Reshaping a nanobody against a Paenibacillus BsuPI domain protein

The target is an intracellular proteinase inhibitor BsuPI domain-containing protein from Paenibacillus, possibly just one domain of it: MPKYTHANSANEGTFTPFLITDKEVVLTSVIAMHVSPGNRIILQMEVGWEKPMNWDMGEIEIVLRKDAPDGPVVYWTLESCFVSAHTIVEQVEIGENPVHVYYLSVLSSEHRAIIVGPYLLKCTVME

The starting binder is a 113-residue nanobody: EVQLVESGGGVVQPGGSLRLSCVASRISVGDNVMAWYRQTPGNQRDWLATIYSSGKLMYADSVKGRFTVSRDNAKNTVYLQMNSLRPEDTALYYCRDRSGRYWGQGTLVTVSS

Predicted structure:
């Protein structure tokens, strides 16, 4: 049974789409509160993105970091698309402290991704 | 077509070490992003470590300090050195490249208690 939830998002059209590079960019963050040791923390991540016109295939790395924007990496994936994608991924963490912060960031080492939205990071603390 | 072949798995005691190998064909490991994953039955694959073409390394927090990824470009091989193994490290281990949409057979690591 969920005992706490927090989400942050940006809808398509609420920001100017931007090309990402090999330099990691933090999209958003969430705070997991009311955590008891051993609670499961479900992190749901969504990133809407598209390939730049000068590539035949888009490529994006999605990273979840714990406690600081440059903190320990707890999730990483490499995804591709031929036109555009709404990438939805999930990670489960085990709570250790009463409060944990998680950061959703993205990068593309060959500049093969434009962030268009929506994007979302949601945490759910389970008893 | 790209092929990645994992090997080096086996049975070890807790606290032991193993080195896994991933031999690649039709791509250069030195020009690609290569990553290691593992999977237990009934669960999703867990990401463990990534090596970039530049040689930059990234590790999942759960294995940082125990696992080390490296490569030998002359042998077109990526390695995963696993130290201080625990029973929870028992899994089927896989490597992937940048373009990889395919999961091979993997190599089985069993850490017996």
């Amino acid at each position: 049974m969920p005992k706490y939830t927090h989400a942050n998002s940006a809808n398509e059209g609420t920001f100017t789409p931007f090309l990402i590079t090999d330099k990691e960019v933090v999209l958003t963050s969430v705070i997991a509160m009311h955590v008891s040791p051993g609670n499961r923390i479900i992190l749901q991540m969504e990133v809407g993105w598209e390939k730049p016109m000068n590539w035949d295939m888009g490529e994006i790395e999605i990273v979840l970091r714990k406690d600081a924007p440059d903190g320990p990496v707890v999730y990483w994936t490499l995804e591709s698309c031929f036109v555009s994608a709404h990438t939805i991924v999930e990670q489960v963490e085990i709570g250790e402290n009463p409060v944990h912060v998680y950061y959703l960031s993205v990068l593309s080492s060959e500049h093969r991704a434009i962030i268009v939205g929506p994007y979302l990071l949601k945490c759910t603390v389970m008893e | 077509e790209v092929q990645l072949v994992e090997s080096g798995g086996g049975v070890v005691q807790p606290g032991g070490s193993l080195r896994l190998s991933c031999v690649a064909s039709r791509i250069s490991v030195g020009d690609n992003v290569m990553a290691w994953y593992r999977q237990t039955p009934g669960n999703q694959r867990d990401w463990l470590a990534t090596i970039y073409s530049s040689g930059k390394l990234m590790y999942a927090d759960s294995v940082k300090g125990r696992f080390t990824v490296s490569r030998d470009n002359a042998k077109n091989t990526v390695y995963l050195q696993m130290n201080s193994l625990r029973p929870e490290d028992t899994a089927l281990y896989y490597c992937r490249d940048r373009s990889g949409r395919y999961w091979g057979q993997g190599t089985l690591v069993t850490v017996s208690s």

The site lies on the target's strands and neighbouring loops. The binder's Val33 and Ala35 (CDR1), Trp47 (framework), and Thr50 and Met58 (CDR2) gather around target Trp76. Binder Tyr52 (CDR2) meets target Glu61, while binder Arg98 (CDR3) reaches target Glu59 and Glu110. Numbering runs sequentially along each chain, not by an antibody scheme.

All structures here, and all gains and losses in binding, are computed rather than measured. Every substitution is in the binder, and each variant is built from and compared with the reference, the best design so far.

If we change Tyr52 to Val, do we lose affinity? Prediction: yes, affinity falls. Tyrosine lies against target Glu61 and hydrogen bonds to it. Valine is shorter and has no hydrogen-bond donor in its side chain, a likely drawback beside a carboxylate, though the variant cannot be placed reliably on the target.

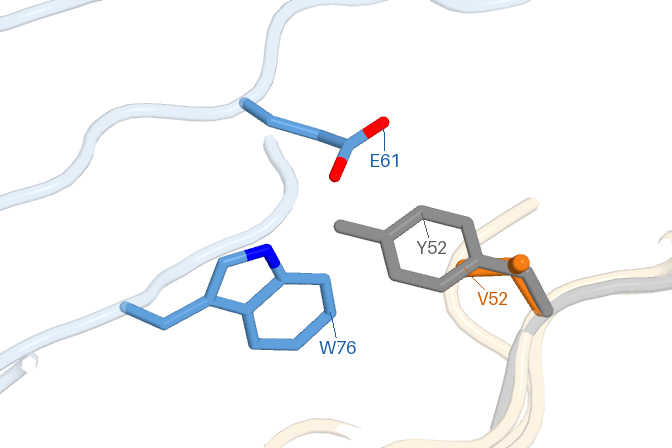
Tyr52 to Val, laid onto the earlier design's pose near target Glu61 and Trp76, with the old side chain gray, the new one orange and target residues blue. Throughout, dashed lines are the polar contacts of just the one model drawn; the description keeps to bonds found in a majority of the models.

Weaker or stronger: the binder with Met58 to Phe and Tyr59 to Lys, both in CDR2? Prediction: weaker. Met58 rests on target Val73 and Trp76, while Tyr59 only grazes Val73. A rigid ring may fit less well than flexible methionine, but the new pose is uncertain and either substitution could be responsible.

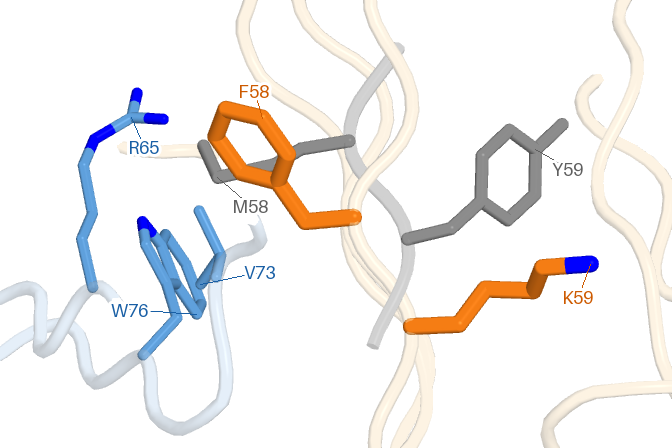
Met58 to Phe and Tyr59 to Lys, with target Arg65, Val73 and Trp76.

Should we expect the Arg98 to Tyr variant to keep, gain or lose binding? Prediction: it is likely to lose binding. Arginine touches target Glu59 and Leu78 and forms salt bridges with Glu59 and Glu110, despite the like charge of target Arg112 nearby. Neutral tyrosine cannot make those bridges, and no dependable pose emerges.

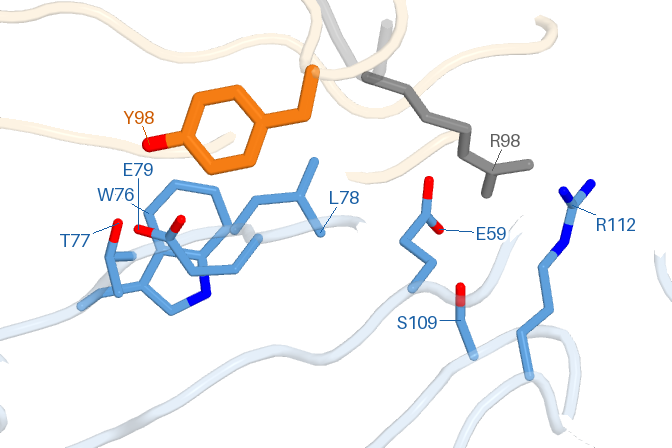
Arg98 to Tyr, laid onto the earlier design's pose near target Glu59, Leu78 and Arg112.

Compared with the reference, do Ser28 to Thr and Val33 to Ile, both in CDR1, improve binding? Prediction: yes, binding improves. Position 28 has no lasting target contact with either residue. Isoleucine keeps valine's contact with target Trp76 and extends to Leu78. That added hydrophobic contact is a plausible cause, although the substitutions are not tested separately. Both carry into the new reference.

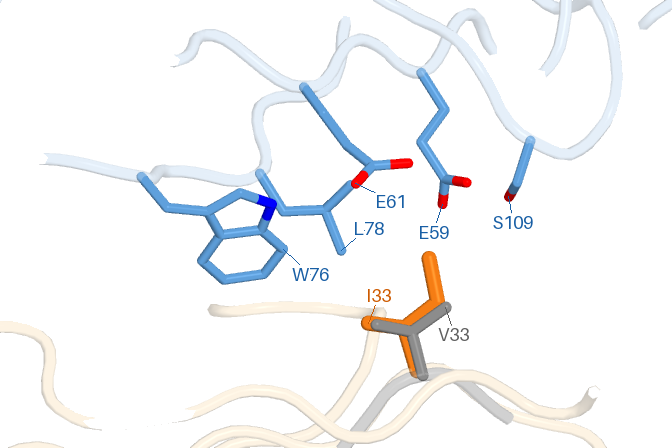
Val33 to Ile, with target Glu61, Trp76 and Leu78.

If we change Tyr52 to Arg, does affinity drop? Prediction: no, it rises greatly. In the reference, tyrosine hydrogen bonds to target Glu61 and Trp76. Arginine still lies against Glu61 and now forms a salt bridge with it, which probably suits this acidic spot better. Binder Met58 also gains contact with target Val63, and binder Arg96 hydrogen bonds to the backbone of target Leu78. This variant becomes the reference.

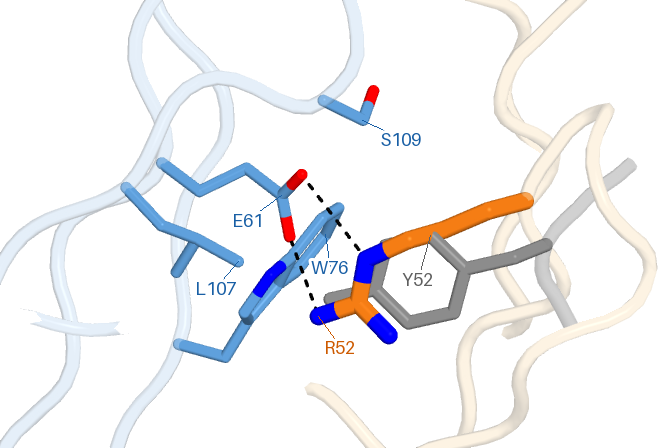
Tyr52 to Arg, with target Glu61, Trp76 and Leu107.

Is the binder weaker or stronger with Thr50 to Ser? Prediction: much weaker. Serine still touches target Trp76. Elsewhere, binder Ile33 picks up target Glu61 and binder Trp47 loses target Tyr75. Threonine's methyl group may help the fit against Trp76, but the contacts hardly explain so large a loss. Thr50 stays.

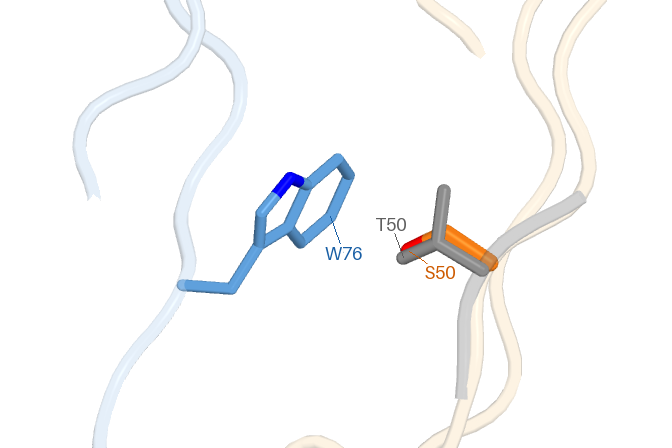
Thr50 to Ser, with target Trp76.

Is the Ile33 to Thr variant expected to keep, gain or lose binding? Prediction: it is likely to lose a great deal. Threonine still reaches target Trp76 and Leu78, but brings a hydroxyl to a hydrophobic surface. The fit seems to loosen more widely: binder Arg52 no longer lies against Glu61, Met58 leaves Val63, and Arg96 loses its bond to the Leu78 backbone.

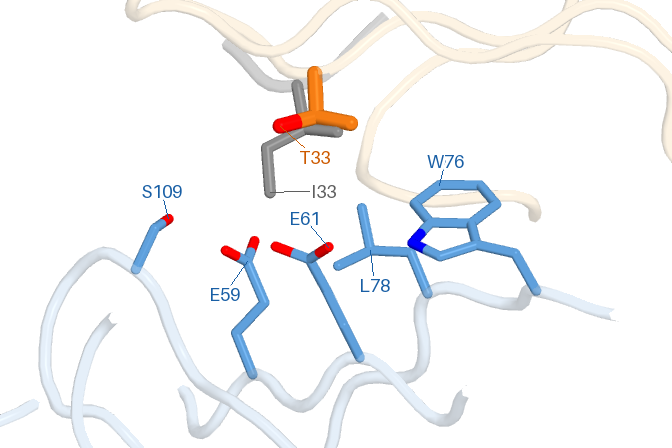
Ile33 to Thr, with target Glu61, Trp76 and Leu78.

Does Arg52 to Lys bind better than the reference? Prediction: no, binding declines sharply. Lysine keeps the salt bridge to target Glu61 but not the close packing against it. Charge alone is apparently insufficient. Arginine's longer reach and flat guanidinium group may engage the carboxylate better.

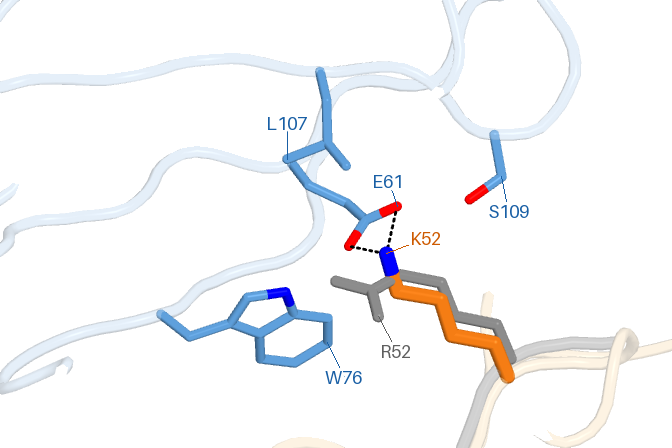
Arg52 to Lys, with target Glu61, Trp76 and Leu107.

If we change Arg98 to Ser, do we lose affinity? Prediction: yes, affinity falls steeply. Serine touches target Leu78 but gives up the salt bridges with Glu59 and Glu110. The binder's Trp47 also loses target Tyr75, and its Arg96 loses the Leu78 backbone. Escaping the repulsion from target Arg112 seems poor compensation for leaving the glutamates.

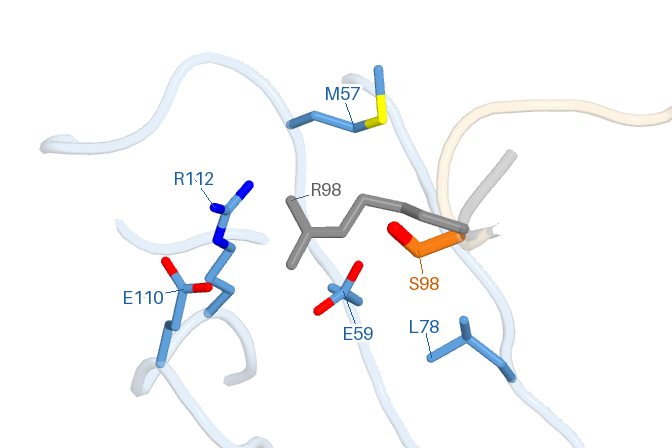
Arg98 to Ser, with target Glu59, Leu78, Glu110 and Arg112.

Weaker or stronger: Arg98 to Tyr again, now in a binder carrying Thr28, Ile33 and Arg52? Prediction: much weaker. The salt bridges to target Glu59 and Glu110 are again impossible, and the binder's placement is doubtful. Even a large side chain appears unable to stand in for the charge.

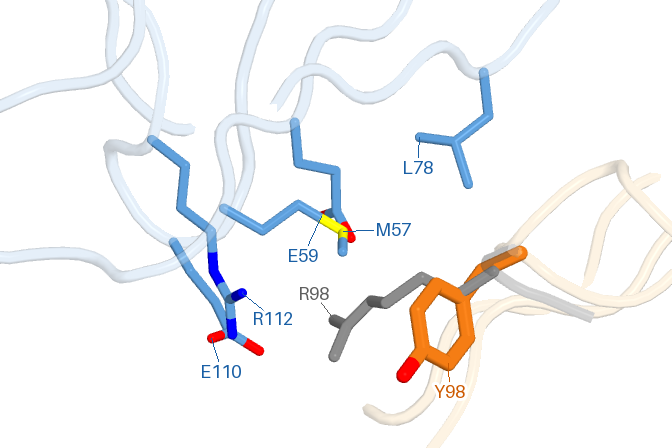
Arg98 to Tyr, with target Glu59, Glu110 and Arg112.

Should the Ala35 to Ser variant keep, gain or lose binding? Prediction: it is likely to gain. Serine adds a hydroxyl while staying small, and sits against target Trp76 as alanine does. The contacts do not explain the gain, since the other changes are losses: binder Trp47 with target Tyr75, Arg96 with the Leu78 backbone, and Arg98's packing against Glu59, though that salt bridge survives. Ser35 joins the reference.

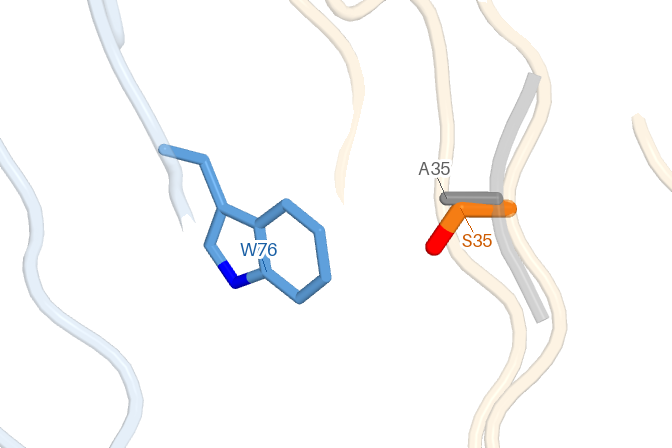
Ala35 to Ser, with target Trp76.

Against this reference, does Ile33 to Asn improve binding? Prediction: no, binding is far poorer. A polar amide replaces the hydrocarbon lying across target Trp76 and Leu78, and the variant finds no clear pose. Together with the threonine result, this suggests that position 33 needs to be hydrophobic.

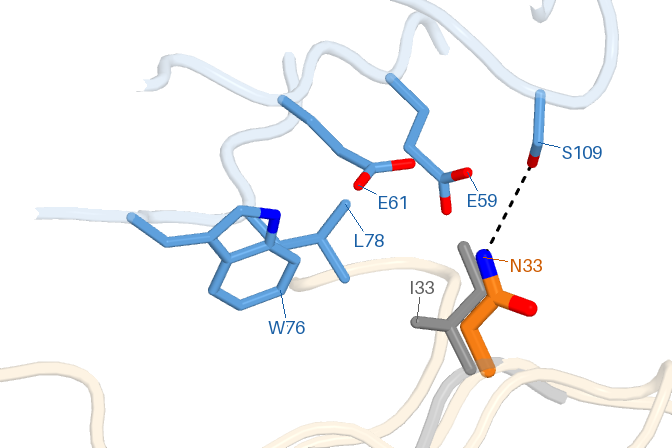
Ile33 to Asn, with target Glu61, Trp76 and Leu78.

If we change Ser35 to Arg, does it cost affinity? Prediction: yes, a great deal. Serine sits directly against target Trp76, where a long, charged side chain probably has no room. The modelled pose is too uncertain to confirm a clash.

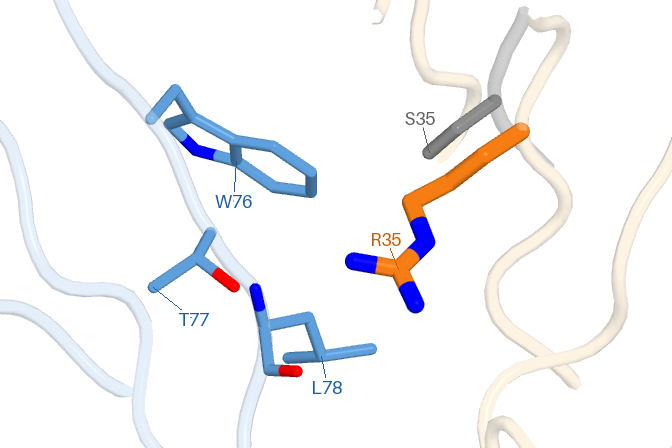
Ser35 to Arg, with target Trp76, Thr77 and Leu78.

Is the binder weaker or stronger with Ser35 to Gly and Arg98 to Pro? Prediction: much weaker. Glycine removes the side chain touching target Trp76. Proline removes the charge facing Glu59 and Glu110 and constrains the CDR3 backbone. No reliable pose results, and since other replacements of Arg98 are costly alone, we learn little about glycine.

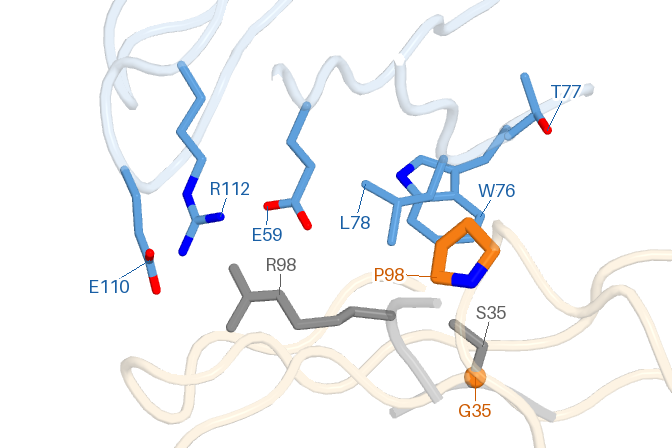
Ser35 to Gly and Arg98 to Pro, laid onto the earlier design's pose near target Glu59, Trp76 and Glu110.

Do we expect the Arg52 to Gly variant to keep, gain or lose binding? Prediction: it is likely to lose heavily. Glycine offers nothing in place of the salt bridge to target Glu61, and the complex cannot be modelled with confidence. As with valine, the glutamate is presumably left without a partner here.

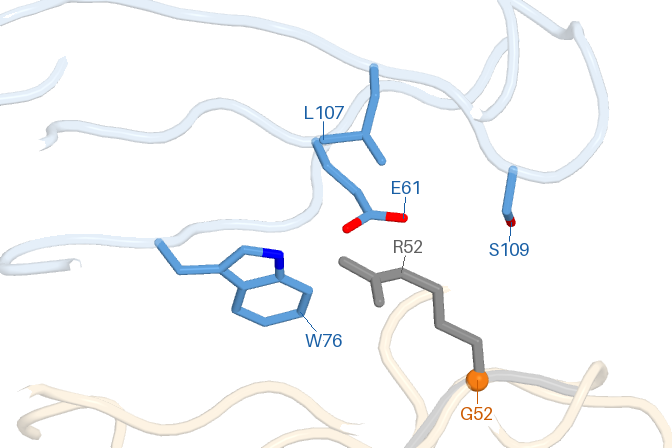
Arg52 to Gly, laid onto the earlier design's pose near target Glu61 and Trp76.

Does Thr50 to Met improve on the reference? Prediction: no, binding declines. Methionine keeps the contact with target Trp76, and binder Trp47 regains target Tyr75. However, a salt bridge that the reference makes between binder Lys56 (CDR2) and target Asp22 disappears. The longer side chain may shift how CDR2 sits.

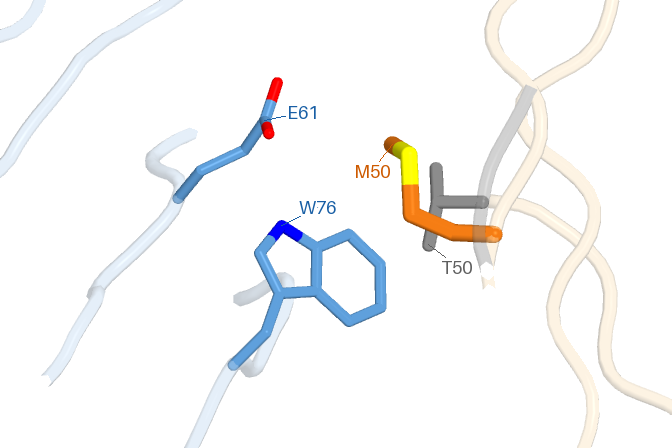
Thr50 to Met, with target Glu61 and Trp76.

If we change Ser35 to Trp, do we lose affinity? Prediction: yes, affinity drops sharply. Aromatic rings can stack well, but swapping serine for the largest side chain next to target Trp76 yields no trustworthy pose. As with arginine, crowding is the likely reason.

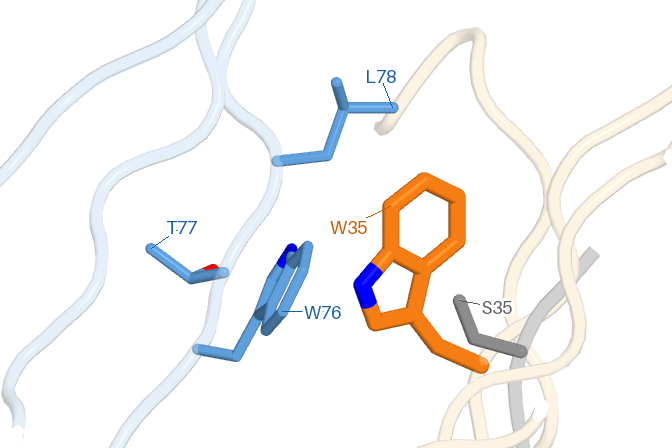
Ser35 to Trp, with target Trp76, Thr77 and Leu78.

Weaker or stronger: the binder with Arg52 to Tyr and Met58 to Leu? Prediction: much weaker. Tyrosine returns to lying against target Glu61 and hydrogen bonding with Glu61 and Trp76, in place of the salt bridge. Leucine keeps Trp76 but loses methionine's contacts with Val63 and Val73, and binder Lys56 parts from target Asp22. The earlier comparison at position 52 implicates tyrosine, while leucine's share is unknown.

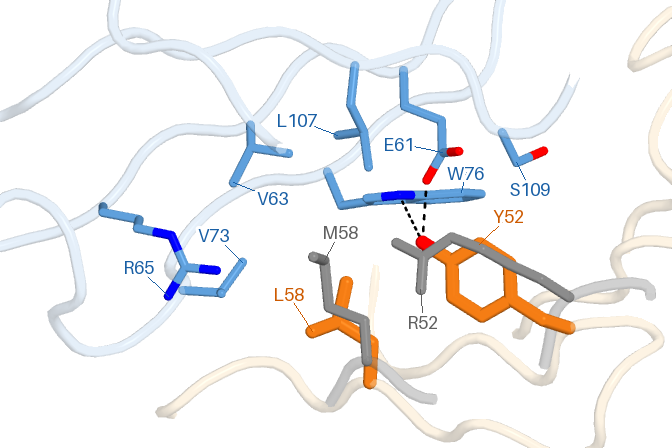
Arg52 to Tyr and Met58 to Leu, with target Glu61, Val63, Val73 and Trp76.

Should a variant with Arg52 to Lys and Arg98 to Ser keep, gain or lose binding? Prediction: it is likely to lose much of it. The arginines that bridge to target Glu61, Glu59 and Glu110 are replaced together, and the pose is unresolved. Each substitution is strongly unfavorable alone in an earlier reference, so both probably contribute.

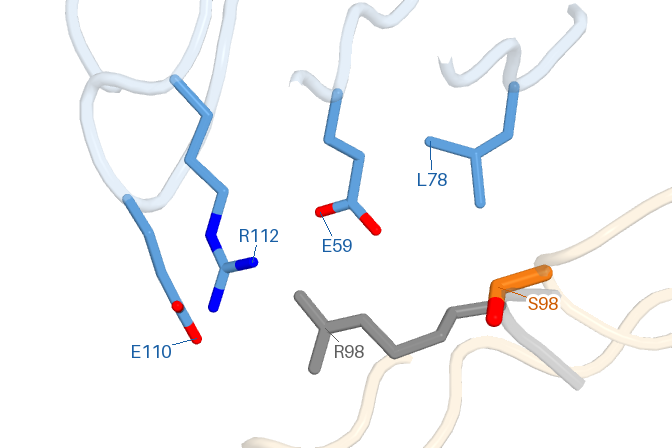
Arg98 to Ser, with target Glu59, Glu110 and Arg112.

The best design overall carries Ser28 to Thr, Val33 to Ile, Ala35 to Ser and Tyr52 to Arg. It is predicted to bind far better than the starting nanobody, with a confidently modelled interface.

Its sequence is: EVQLVESGGGVVQPGGSLRLSCVASRITVGDNIMSWYRQTPGNQRDWLATIRSSGKLMYADSVKGRFTVSRDNAKNTVYLQMNSLRPEDTALYYCRDRSGRYWGQGTLVTVSS

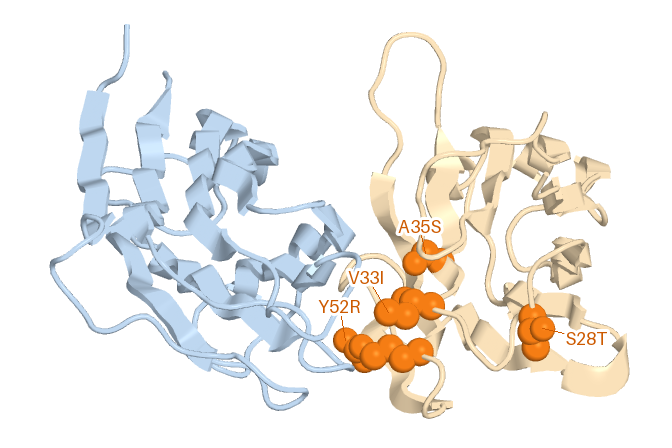
The whole final complex, with the target pale blue, the binder pale orange and the side chains that differ from the start as orange spheres.

For this target, the predictions favor a close fit around Trp76, flanked by positive charges that meet the acidic residues. On the binder, that means hydrophobic isoleucine at 33, spanning target Trp76 and Leu78, a small residue at 35, preferably serine, and threonine at 50. They favor arginine at 52 for target Glu61 and at 98 for Glu59 and Glu110, even with Arg112 close by.

The modelled interface also uses binder Met58 against target Val63, Val73 and Trp76, although this position is only ever changed alongside another. Binder Trp47 rests on Val73 and Trp76, Lys56 pairs with Asp22, and framework Asp61 touches Pro72 and makes a backbone hydrogen bond to Val73. The positions in that last group are never varied, so their preferences remain open.

The predictions argue against polar residues at 33, bulky ones at 35, either serine or methionine at 50, and replacing the arginine at 52 or 98, even with lysine in the case of 52.